# Shaping an antibody Fv against an anti-sigma factor antagonist

The target is an anti-sigma factor antagonist from Cytophagales, or possibly one domain of it: MKITQQSTESTLTLSLDGELDASSSVLLDTELSKPEILNNQKVLIDCRQLNYISSAGLGVFISHLQTFQDAGVKLVFFNMQDKVHNVFEILGLDSLMTIVPSEVEAVAV

The starting binder is an antibody Fv: VH: QITLKESGPTLVKPTQTLTLTCTFSGFSATDGRVQISWIRQPPGKALEWLASILLVDVKRYNPSLKSRLTVTKDTSKNQVVLTMTNMDPVDTATYYCARGDLFYYDYWGQGTLVTVSS VL: DIQMTQSPSSLSTSVGDRVTITCRASQDIDNFLAWYQQKPGKAPKLLIYDADSLESGVASRFSGSGSGTDFTFTISSLQPEDVATYFCQQYYSKVYTFGQGTKLEIK

Co-folded model of the target and the binder:
């Protein structure tokens, strides 16, 4: 899996390309654990090229939710493929996470 | 070492409320990746999922039983509690609590047989 | 709800034989399937997750395959300690469901 990023003044976008499994979740956890990530107002997760997510991958996002919330940093997912979106819905995580269809909507959050 | 143990009454009468407690150890009650679930197995029949609680406090219930079920957690005691109302003889089963890394169950309690009979 | 149908319901075979058990889902569940072993009077034990991934500490004679609706669990060479009931679980939908189980015995 490959993670690329694009920053604006107050927004960081992480683009996930490939499969988020037990081994590749370490890459994501490293990025989300960087102290400077909390200097953003929003962190957007572009899921357009995210083809698969395991429980380990979901767990990385879950483990960071409280830290982002405490810092007032919005975590927003967009462009999810239906298969990946279903994984969030199975666990009821769509009630905890901000998931929107498009980048335009993600920026507006 | 991860362990789970079910406790509660082994005999209840029809219409009574069943309360079962799952006491766990070896992992944090605040680990957001962990779900604790209640699953039952009637004698000689398939397992039936009843309810799950993610330790970030998201609750899910089997829709066919939702009106009768409540799952709660007490993080200070490392406990998850299942309450099931209006018990009937068809609810006679072994009740398990199980831990999963979101989807499937890698650790199970030994189970407790609950008999519902007058 | 997604129905999980196992075949056969019971199986009796000899030590060293290859054992094959199938699980069929009533709809496409991708690879969101686990296999469990349950010995008499014991709690279930996870063997296989995500259809074909072996749980840590589980013997290599156990394997799983399939995707979509048809899944297979295999014991390559049956051992005496493998006498148990085996069942699948789907976790594709919000309502988790289990197969009815396959009771495995040695002749």
């Amino acid at each position: 899996m490959k993670i690329t990023q694009q920053s604006t003044e107050s927004t960081l976008t992480l683009s996930l390309d490939g499969e988020l499994d037990a081994s590749s979740s370490v890459l994501l956890d490293t990025e989300l654990s960087k102290p400077e990530i909390l200097n953003n107002q929003k962190v957007l997760i572009d899921c357009r090229q995210l083809n698969y997510i395991s429980s380990a991958g979901l767990g990385v996002f879950i483990s960071h939710l409280q830290t982002f919330q405490d810092a007032g940093v919005k975590l927003v997912f967009f462009n999810m493929q239906d298969k990946v979106h279903n994984v969030f819905e199975i666990l009821g995580l769509d009630s905890l996470m901000t998931i929107v269809p498009s980048e335009v909507e993600a920026v507006a959050v | 070492q991860i362990t789970l143990k079910e406790s509660g009454p082994t005999l209840v009468k029809p219409t009574q409320t069943l309360t079962l407690t799952c006491t766990f150890s070896g992992f944090s009650a605040t680990d957001g990746r962990v779900q604790i679930s209640w699953i039952r197995q009637p004698p000689g029949k398939a397992l039936e999922w009843l309810a799950s609680i993610l330790l970030v406090d998201v609750k899910r219930y089997n829709p066919s039983l939702k009106s009768r079920l409540t799952v709660t957690k007490d993080t200070s005691k490392n406990q998850v509690v299942l309450t099931m109302t209006n018990m009937d003889p068809v609810d006679t089963a072994t009740y398990y609590c199980a831990r999963g890394d979101l989807f499937y169950y890698d650790y199970w309690g030994q189970g407790t047989l609950v008999t519902v009979s007058s | 709800d997604i129905q999980m149908t196992q075949s056969p319901s019971s199986l009796s075979t000899s030590v060293g034989d290859r054992v094959t058990i199938t699980c069929r889902a009533s709809q496409d569940i991708d690879n969101f399937l686990a296999w469990y072993q349950q010995k008499p009077g014991k709690a279930p034990k996870l063997l296989i997750y995500d259809a074909d991934s072996l749980e840590s500490g589980v013997a290599s004679r156990f394997s799983g395959s399939g995707s979509g609706t048809d899944f297979t669990f295999t014991i390559s060479s049956l051992q005496p300690e493998d006498v148990a009931t085996y069942f699948c679980q789907q976790y594709y939908s919000k309502v988790y469901t289990f197969g009815q189980g396959t009771k495995l015995e040695i002749k």

The site is largely helical. Target residues Leu58, Ile62, Val87, Ile90, Leu91, Leu93 and Leu96 form a hydrophobic surface, accompanied by polar Ser55 and Asn86 and charged Lys83 and Glu89. Binder residues are labelled HC (heavy chain) or LC (light chain), unlabelled residues belong to the target, and numbering runs sequentially along each chain. All structures and binding effects are computed rather than measured, and may be mistaken. Each variant is built on and compared with the incumbent, the best design so far.

## The contacts at Gly59, Ile90 and Lys83

The first variant, HC R33P with LC N31Y and S93T, leaves predicted binding about the same. In CDR-H1, HC Arg33 rests against Gly59, whereas proline meets Ser55, Leu58 and Ile62. Losses elsewhere may offset this gain: HC Arg60 and HC Leu102 both leave Leu91, and the latter also leaves Leu58. LC Tyr31 gives up a faint contact with Tyr52, while LC Thr93 grazes Ile90 just as serine does.

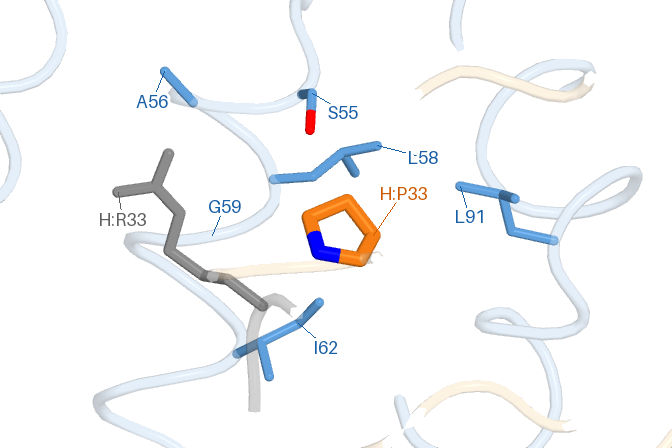
HC R33P near Ser55, Leu58, Gly59 and Ile62, with the old side chain gray, the new one orange and target residues blue. Each close-up shows one of several predicted models, with close polar atoms joined by dashes; a bond that most other predictions lack is treated as absent in the text.

HC R60N, in CDR-H2, is predicted to diminish binding. Arginine hydrogen-bonds to the Ile90 backbone and lies against Ile90 and Leu91. The shorter asparagine bonds to the Leu91 backbone instead but supplies none of that packing, which probably explains the cost in this setting.

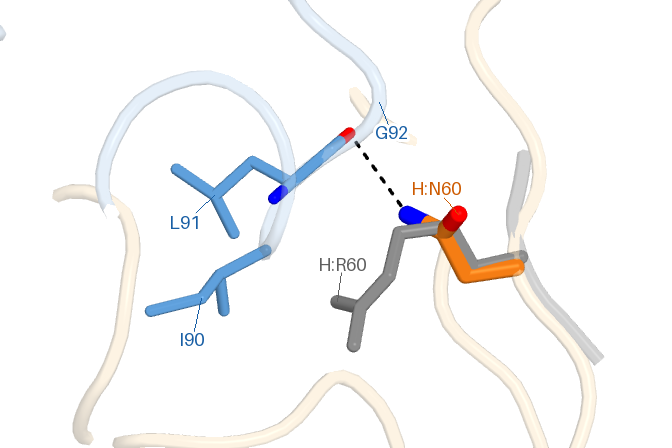
HC R60N beside target Ile90, Leu91 and Gly92.

With LC D30R, the Fv is a far poorer predicted binder. The CDR-L1 aspartate forms a salt bridge with Lys83, and arginine would turn that attraction into repulsion. This reading rests on the starting contacts, since the variant cannot be placed reliably on the target.

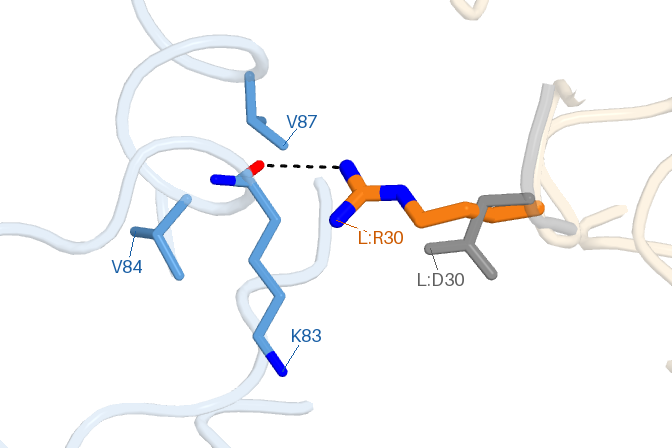
LC D30R with target Lys83, Val84 and Val87.

## The heavy-chain loops and the hydrophobic surface

Combining HC L54Y and L102I with LC D50W is predicted to diminish binding sharply. In the incumbent, HC Leu54 of CDR-H2 touches Leu93, HC Leu102 of CDR-H3 covers Ser55, Leu58, Ile62 and Leu91, and LC Asp50 of CDR-L2 hydrogen-bonds to Tyr52. No dependable complex emerges for the variant. The aromatic rings may crowd the interface, or isoleucine's branching may fit badly, but these effects cannot be separated.

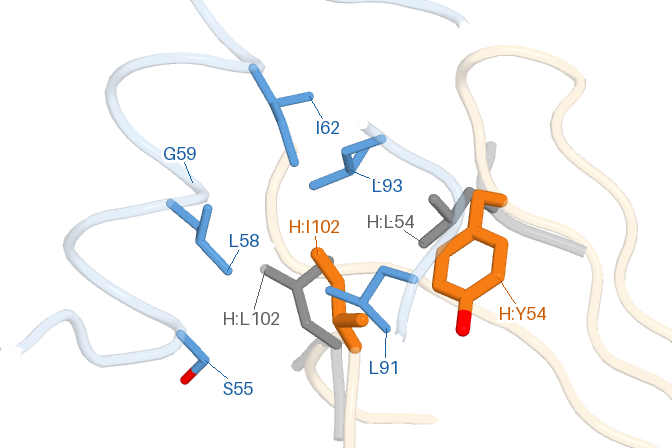
HC L102I and L54Y, superimposed on the earlier pose, with target Ser55, Leu58, Ile62, Leu91 and Leu93.

The variant carrying HC R33G, HC V56W and LC N31H is a much poorer predicted binder. Its position on the target is uncertain, so the old contacts are the only guide. HC Val56, in CDR-H2, sits against Ile62 and Leu96, where tryptophan may be too large. Glycine removes the side chain that meets Gly59 and could loosen CDR-H1, while histidine replaces a residue that only brushes Tyr52.

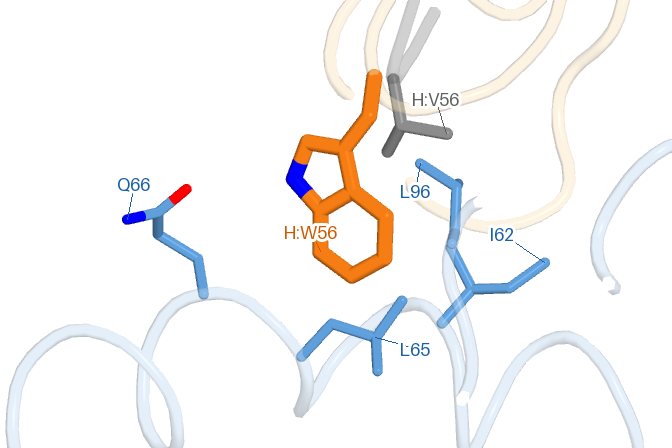
HC V56W, overlaid on the earlier pose, near target Ile62, Leu65, Gln66 and Leu96.

HC L54D and F103R, together with LC Y91N, are predicted to diminish binding greatly. HC Phe103 in CDR-H3 spans Ser55, Leu58, Val87, Ile90 and Leu91, and HC Leu54 meets Leu93, so both changes bring charge to a mostly nonpolar surface. The cost of stripping water from those charges could explain why no convincing binding mode appears. The asparagine in CDR-L3 also replaces a ring that skims Ile90.

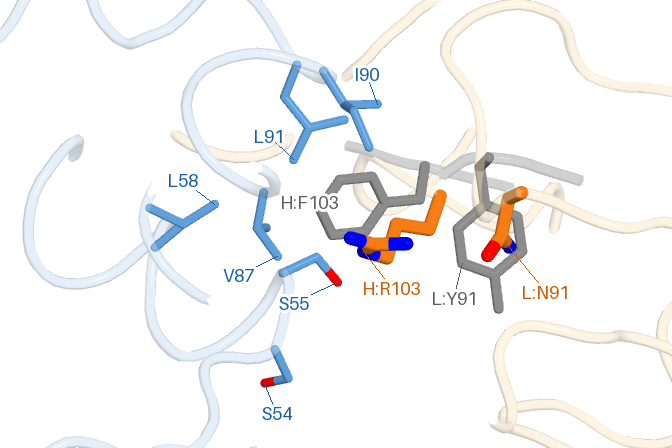
HC F103R and LC Y91N with target Ser55, Leu58, Val87, Ile90 and Leu91.

HC R33V and F103L, together with LC N31D, give a better predicted binder. HC Val33 keeps the Gly59 contact and adds Ser55 and Leu58, the residues that HC 103 releases as leucine settles on Val87, Ile90 and Leu91. LC Asp31 trades a marginal Tyr52 contact for the Lys83 salt bridge, taking it over from LC Asp30. Nearby, LC Phe32 gains Lys83 and Asn86, and HC Leu54 reaches Leu91 as HC Leu102 leaves it.

Compact aliphatic side chains seem to share this surface well, although no single change can take the credit. All three pass into the new incumbent.

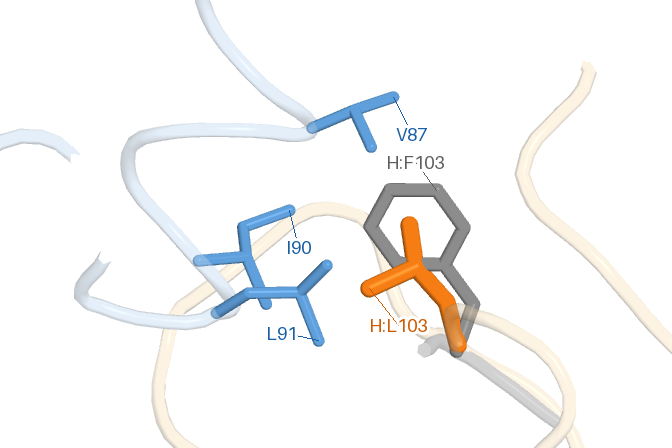
HC F103L beside target Val87, Ile90 and Leu91, with the old binder overlaid on the new pose.

Introducing HC R60T, HC L103F and LC Y96R is predicted to diminish binding. Threonine loses arginine's hydrogen bond and only skims Ile90, Leu91 and Gly92, while the change in CDR-L3 reduces packing on Ile90 to a glancing touch. The restored HC Phe103 holds Val87 and Ile90 but cedes Leu91 to HC Leu102. HC Val56 also parts from Leu96, and LC Phe32 from Asn86. Thinner coverage around Ile90 is a plausible cause.

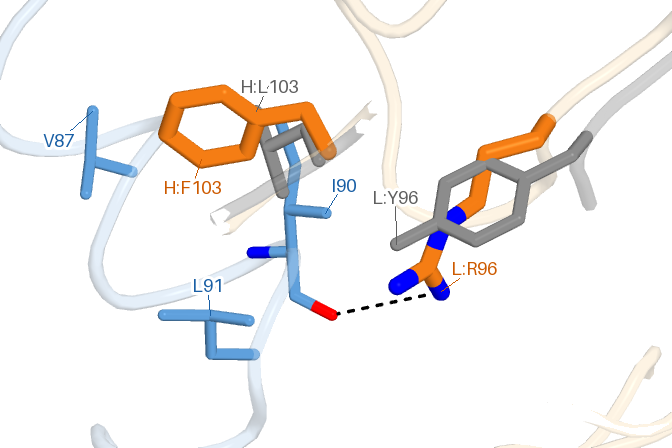
HC L103F and LC Y96R near target Val87, Ile90 and Leu91.

With HC G32E, V33L and L103V, the design is a far poorer predicted binder. HC Gly32 lightly touches Ile62, whereas glutamate finds no lasting partner. HC Leu33 keeps Leu58 and Gly59 but exchanges Ser55 for Leu93, and the shorter HC Val103 keeps Ile90 and Leu91 but loses Val87. HC Leu102 gains Leu91. Side-chain length may matter here, though such modest shifts do not fully explain so large a decline.

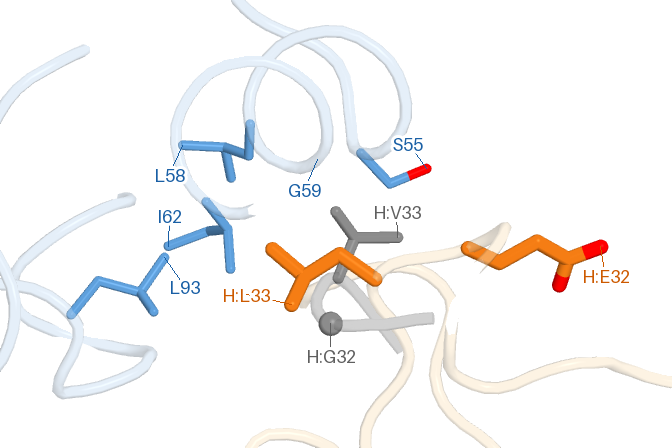
HC V33L and G32E with target Ser55, Leu58, Gly59, Ile62 and Leu93.

The combination of HC R60M, HC L102S and LC F32S is predicted to diminish binding severely. Methionine retains Leu91 but loses both the packing and the hydrogen bond at Ile90. In the incumbent, HC Leu102 lies against Ser54 and Ser55, and LC Phe32 covers Lys83, Asn86, Val87 and Ile90. Neither serine holds a stable contact, so the decline probably reflects packing lost from both chains.

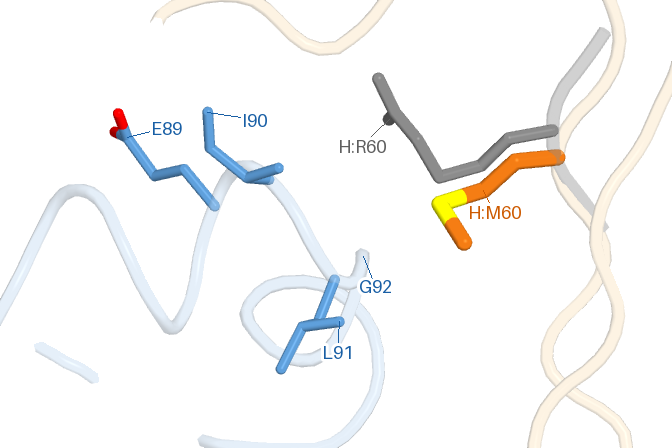
HC R60M beside target Glu89, Ile90, Leu91 and Gly92.

## CDR-H3 and CDR-L3

HC D101N makes little difference to predicted binding. The CDR-H3 aspartate hydrogen-bonds to Ser55, which asparagine scarcely reaches. However, the backbone of HC Val33 gains hydrogen bonds to the same serine, perhaps compensating. The incumbent keeps its aspartate.

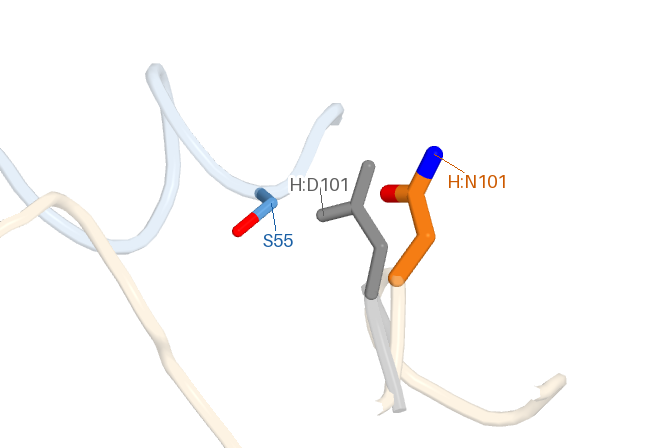
HC D101N next to target Ser55.

LC Y91L is predicted to boost binding. Tyrosine and leucine alike only graze Ile90, so direct contact does not explain the result. The gains lie elsewhere, with HC Leu102 now against Leu91 and LC Tyr92 against Asn86. A smaller residue in CDR-L3 may let the surrounding loops settle more closely, and this variant becomes the incumbent.

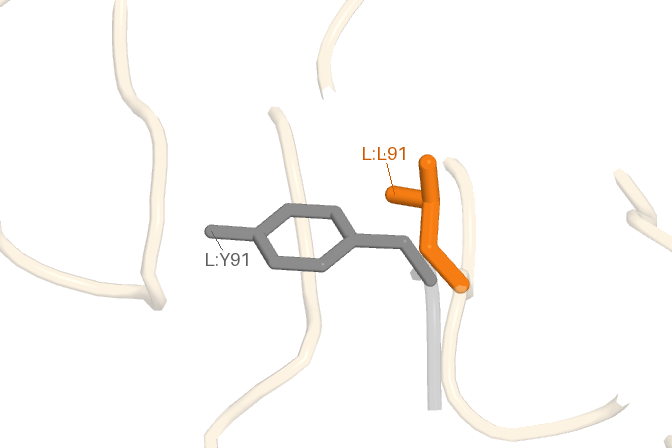
LC Y91L, with no target residue near enough to be drawn.

The LC Y96Q variant is about as good a predicted binder as the incumbent. Tyrosine rests on Ile90, while glutamine makes no persistent contact, which suggests that the ring contributes little overall. The incumbent is unchanged.

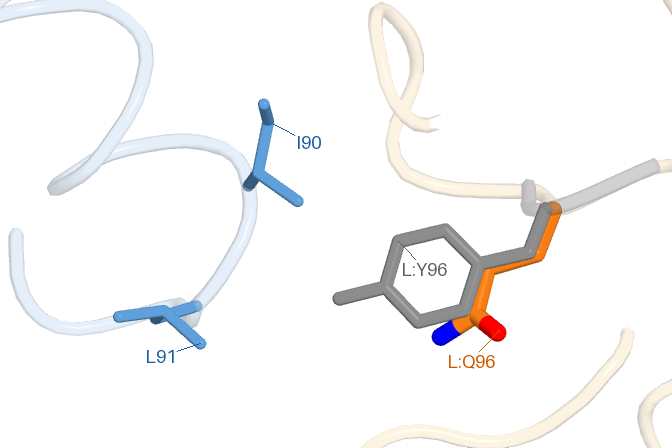
LC Y96Q with target Ile90 and Leu91.

Together, HC G32D, V56G and L103D yield a much poorer predicted binder. In the incumbent, HC Gly32 brushes Ser55 and Ala56, HC Val56 meets Ile62, and HC Leu103 lies on Ile90 and Leu91. The variant has no trustworthy bound structure. Removing the valine side chain and pointing a carboxylate at hydrophobic residues are both likely liabilities, though neither is tested alone.

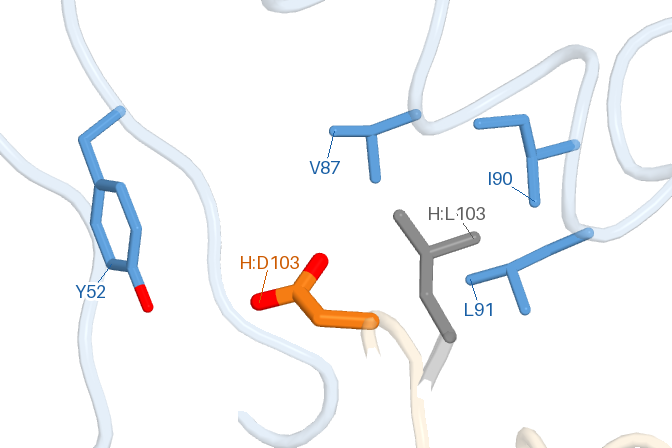
HC L103D with target Tyr52, Val87, Ile90 and Leu91.

## Around Leu91 and Ser55

HC R60N with LC V95P and Y96Q is predicted to boost binding. HC Asn60 again exchanges arginine's packing and Ile90 hydrogen bond for a bond to the Leu91 backbone. This time LC Gln96 preserves the tyrosine's contact with Ile90, and LC Lys94 moves from Glu89 onto Ile90, which HC Leu103 releases. LC Pro95, like the valine before it, has no regular contact with the target.

On its own, HC R60N is unfavorable in the starting design, and LC Y96Q alone is neutral. Proline may restrain CDR-L3 so that its neighbors cover Ile90 in arginine's place, but it is never isolated, and the earlier changes could also contribute. The three changes enter the incumbent as a set.

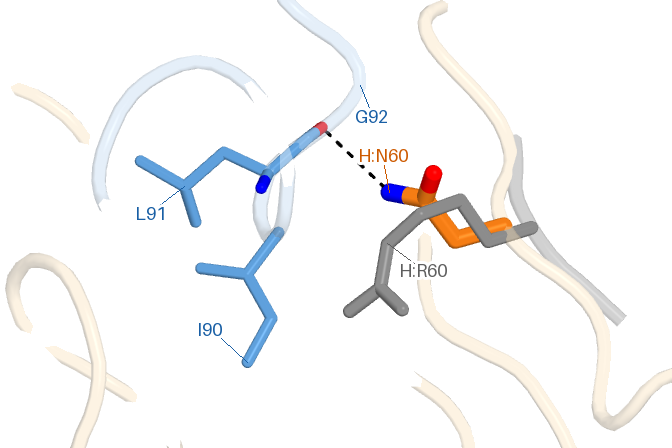
HC R60N near target Ile90, Leu91 and Gly92.

HC V33T gives a poorer predicted binder. Valine sits against Leu58 and hydrogen-bonds to Ser55 through its backbone, whereas threonine touches both residues without that bond. LC Phe32 also loses Val87, although HC Leu103 regains Ile90. Because the two side chains are so similar in shape, the result suggests that a hydroxyl suits this spot beside Leu58 less well than a methyl group.

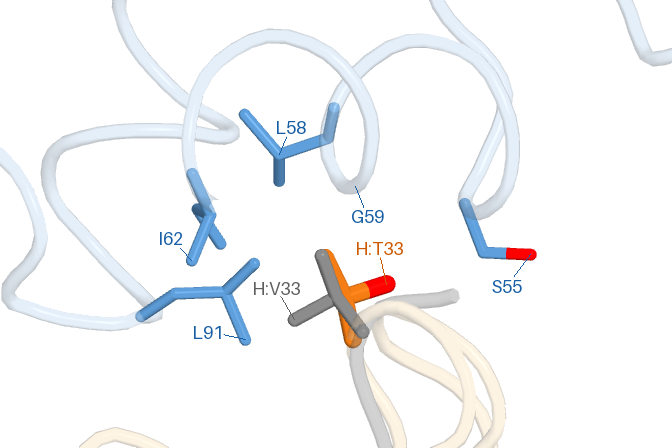
HC V33T among target Ser55, Leu58, Gly59, Ile62 and Leu91.

HC V33S and G100S, combined with LC L91Y, are predicted to diminish binding substantially. HC Ser33 touches Ser55 but loses the hydrogen bond and the Leu58 contact. Neither glycine nor serine at HC 100, in CDR-H3, engages the target consistently. LC Leu91 skims Asn86 and Ile90, the restored tyrosine only Ile90, and HC Leu102 withdraws from Val87 and Leu91. The outcome agrees with the single changes at HC 33 and LC 91, although each change's share is unknown.

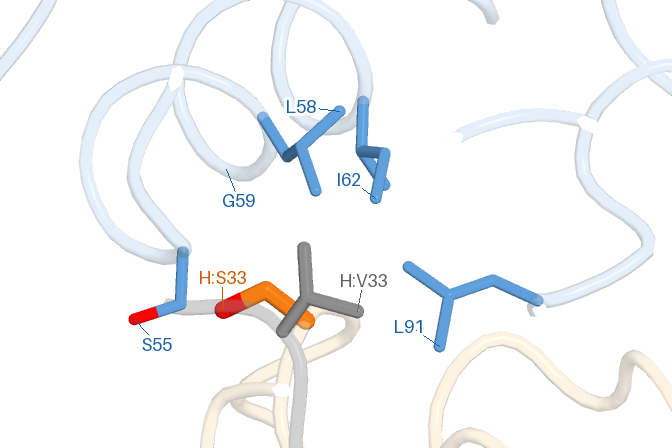
HC V33S among target Ser55, Leu58, Gly59, Ile62 and Leu91.

## The interface as a whole

The best design carries HC R33V, R60N and F103L with LC N31D, Y91L, V95P and Y96Q. It is a far better predicted binder than the starting Fv, and its interface is modelled with confidence.

Its sequence is: VH: QITLKESGPTLVKPTQTLTLTCTFSGFSATDGVVQISWIRQPPGKALEWLASILLVDVKNYNPSLKSRLTVTKDTSKNQVVLTMTNMDPVDTATYYCARGDLLYYDYWGQGTLVTVSS VL: DIQMTQSPSSLSTSVGDRVTITCRASQDIDDFLAWYQQKPGKAPKLLIYDADSLESGVASRFSGSGSGTDFTFTISSLQPEDVATYFCQQLYSKPQTFGQGTKLEIK

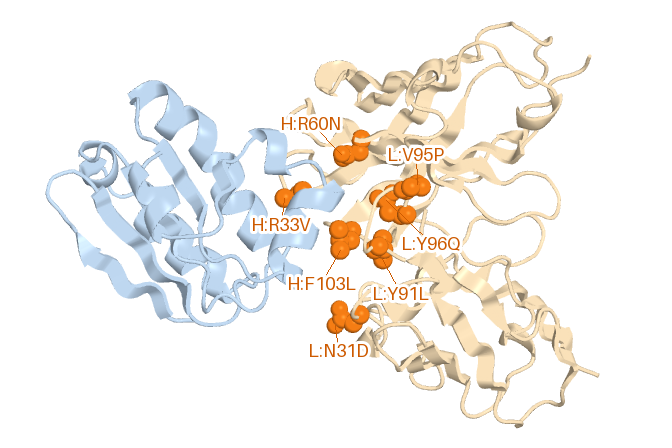
The final complex, with the target pale blue, the binder pale orange and side chains that differ from the start as orange spheres.

The predictions favor moderately sized aliphatic side chains over the hydrophobic surface: HC Val33 on Leu58, HC Leu54 on Leu93, HC Val56 and HC Val58 around Leu96, and HC Leu102 and HC Leu103 around Leu91. Polar groups complete the modelled fit, with HC Asp101 and the HC Val33 backbone bonding to Ser55 and the LC Tyr92 backbone to Asn86. Near Lys83, the favored pattern is acidic LC Asp30 and LC Asp31 beside the broad ring of LC Phe32.

Some predicted preferences appear indirect. Leucine is favored over tyrosine at LC 91 despite hardly meeting the target, and HC Asn60 is favored only in a design where LC Lys94 and LC Gln96, flanking LC Pro95, cover Ile90. Single changes argue against positive charge at LC 30 and a hydroxyl at HC 33. Less certainly, because the evidence comes from combined changes, the predictions disfavor charge at HC 54 or HC 103, bulky aromatics in CDR-H2, and small polar replacements for HC Leu102 or LC Phe32.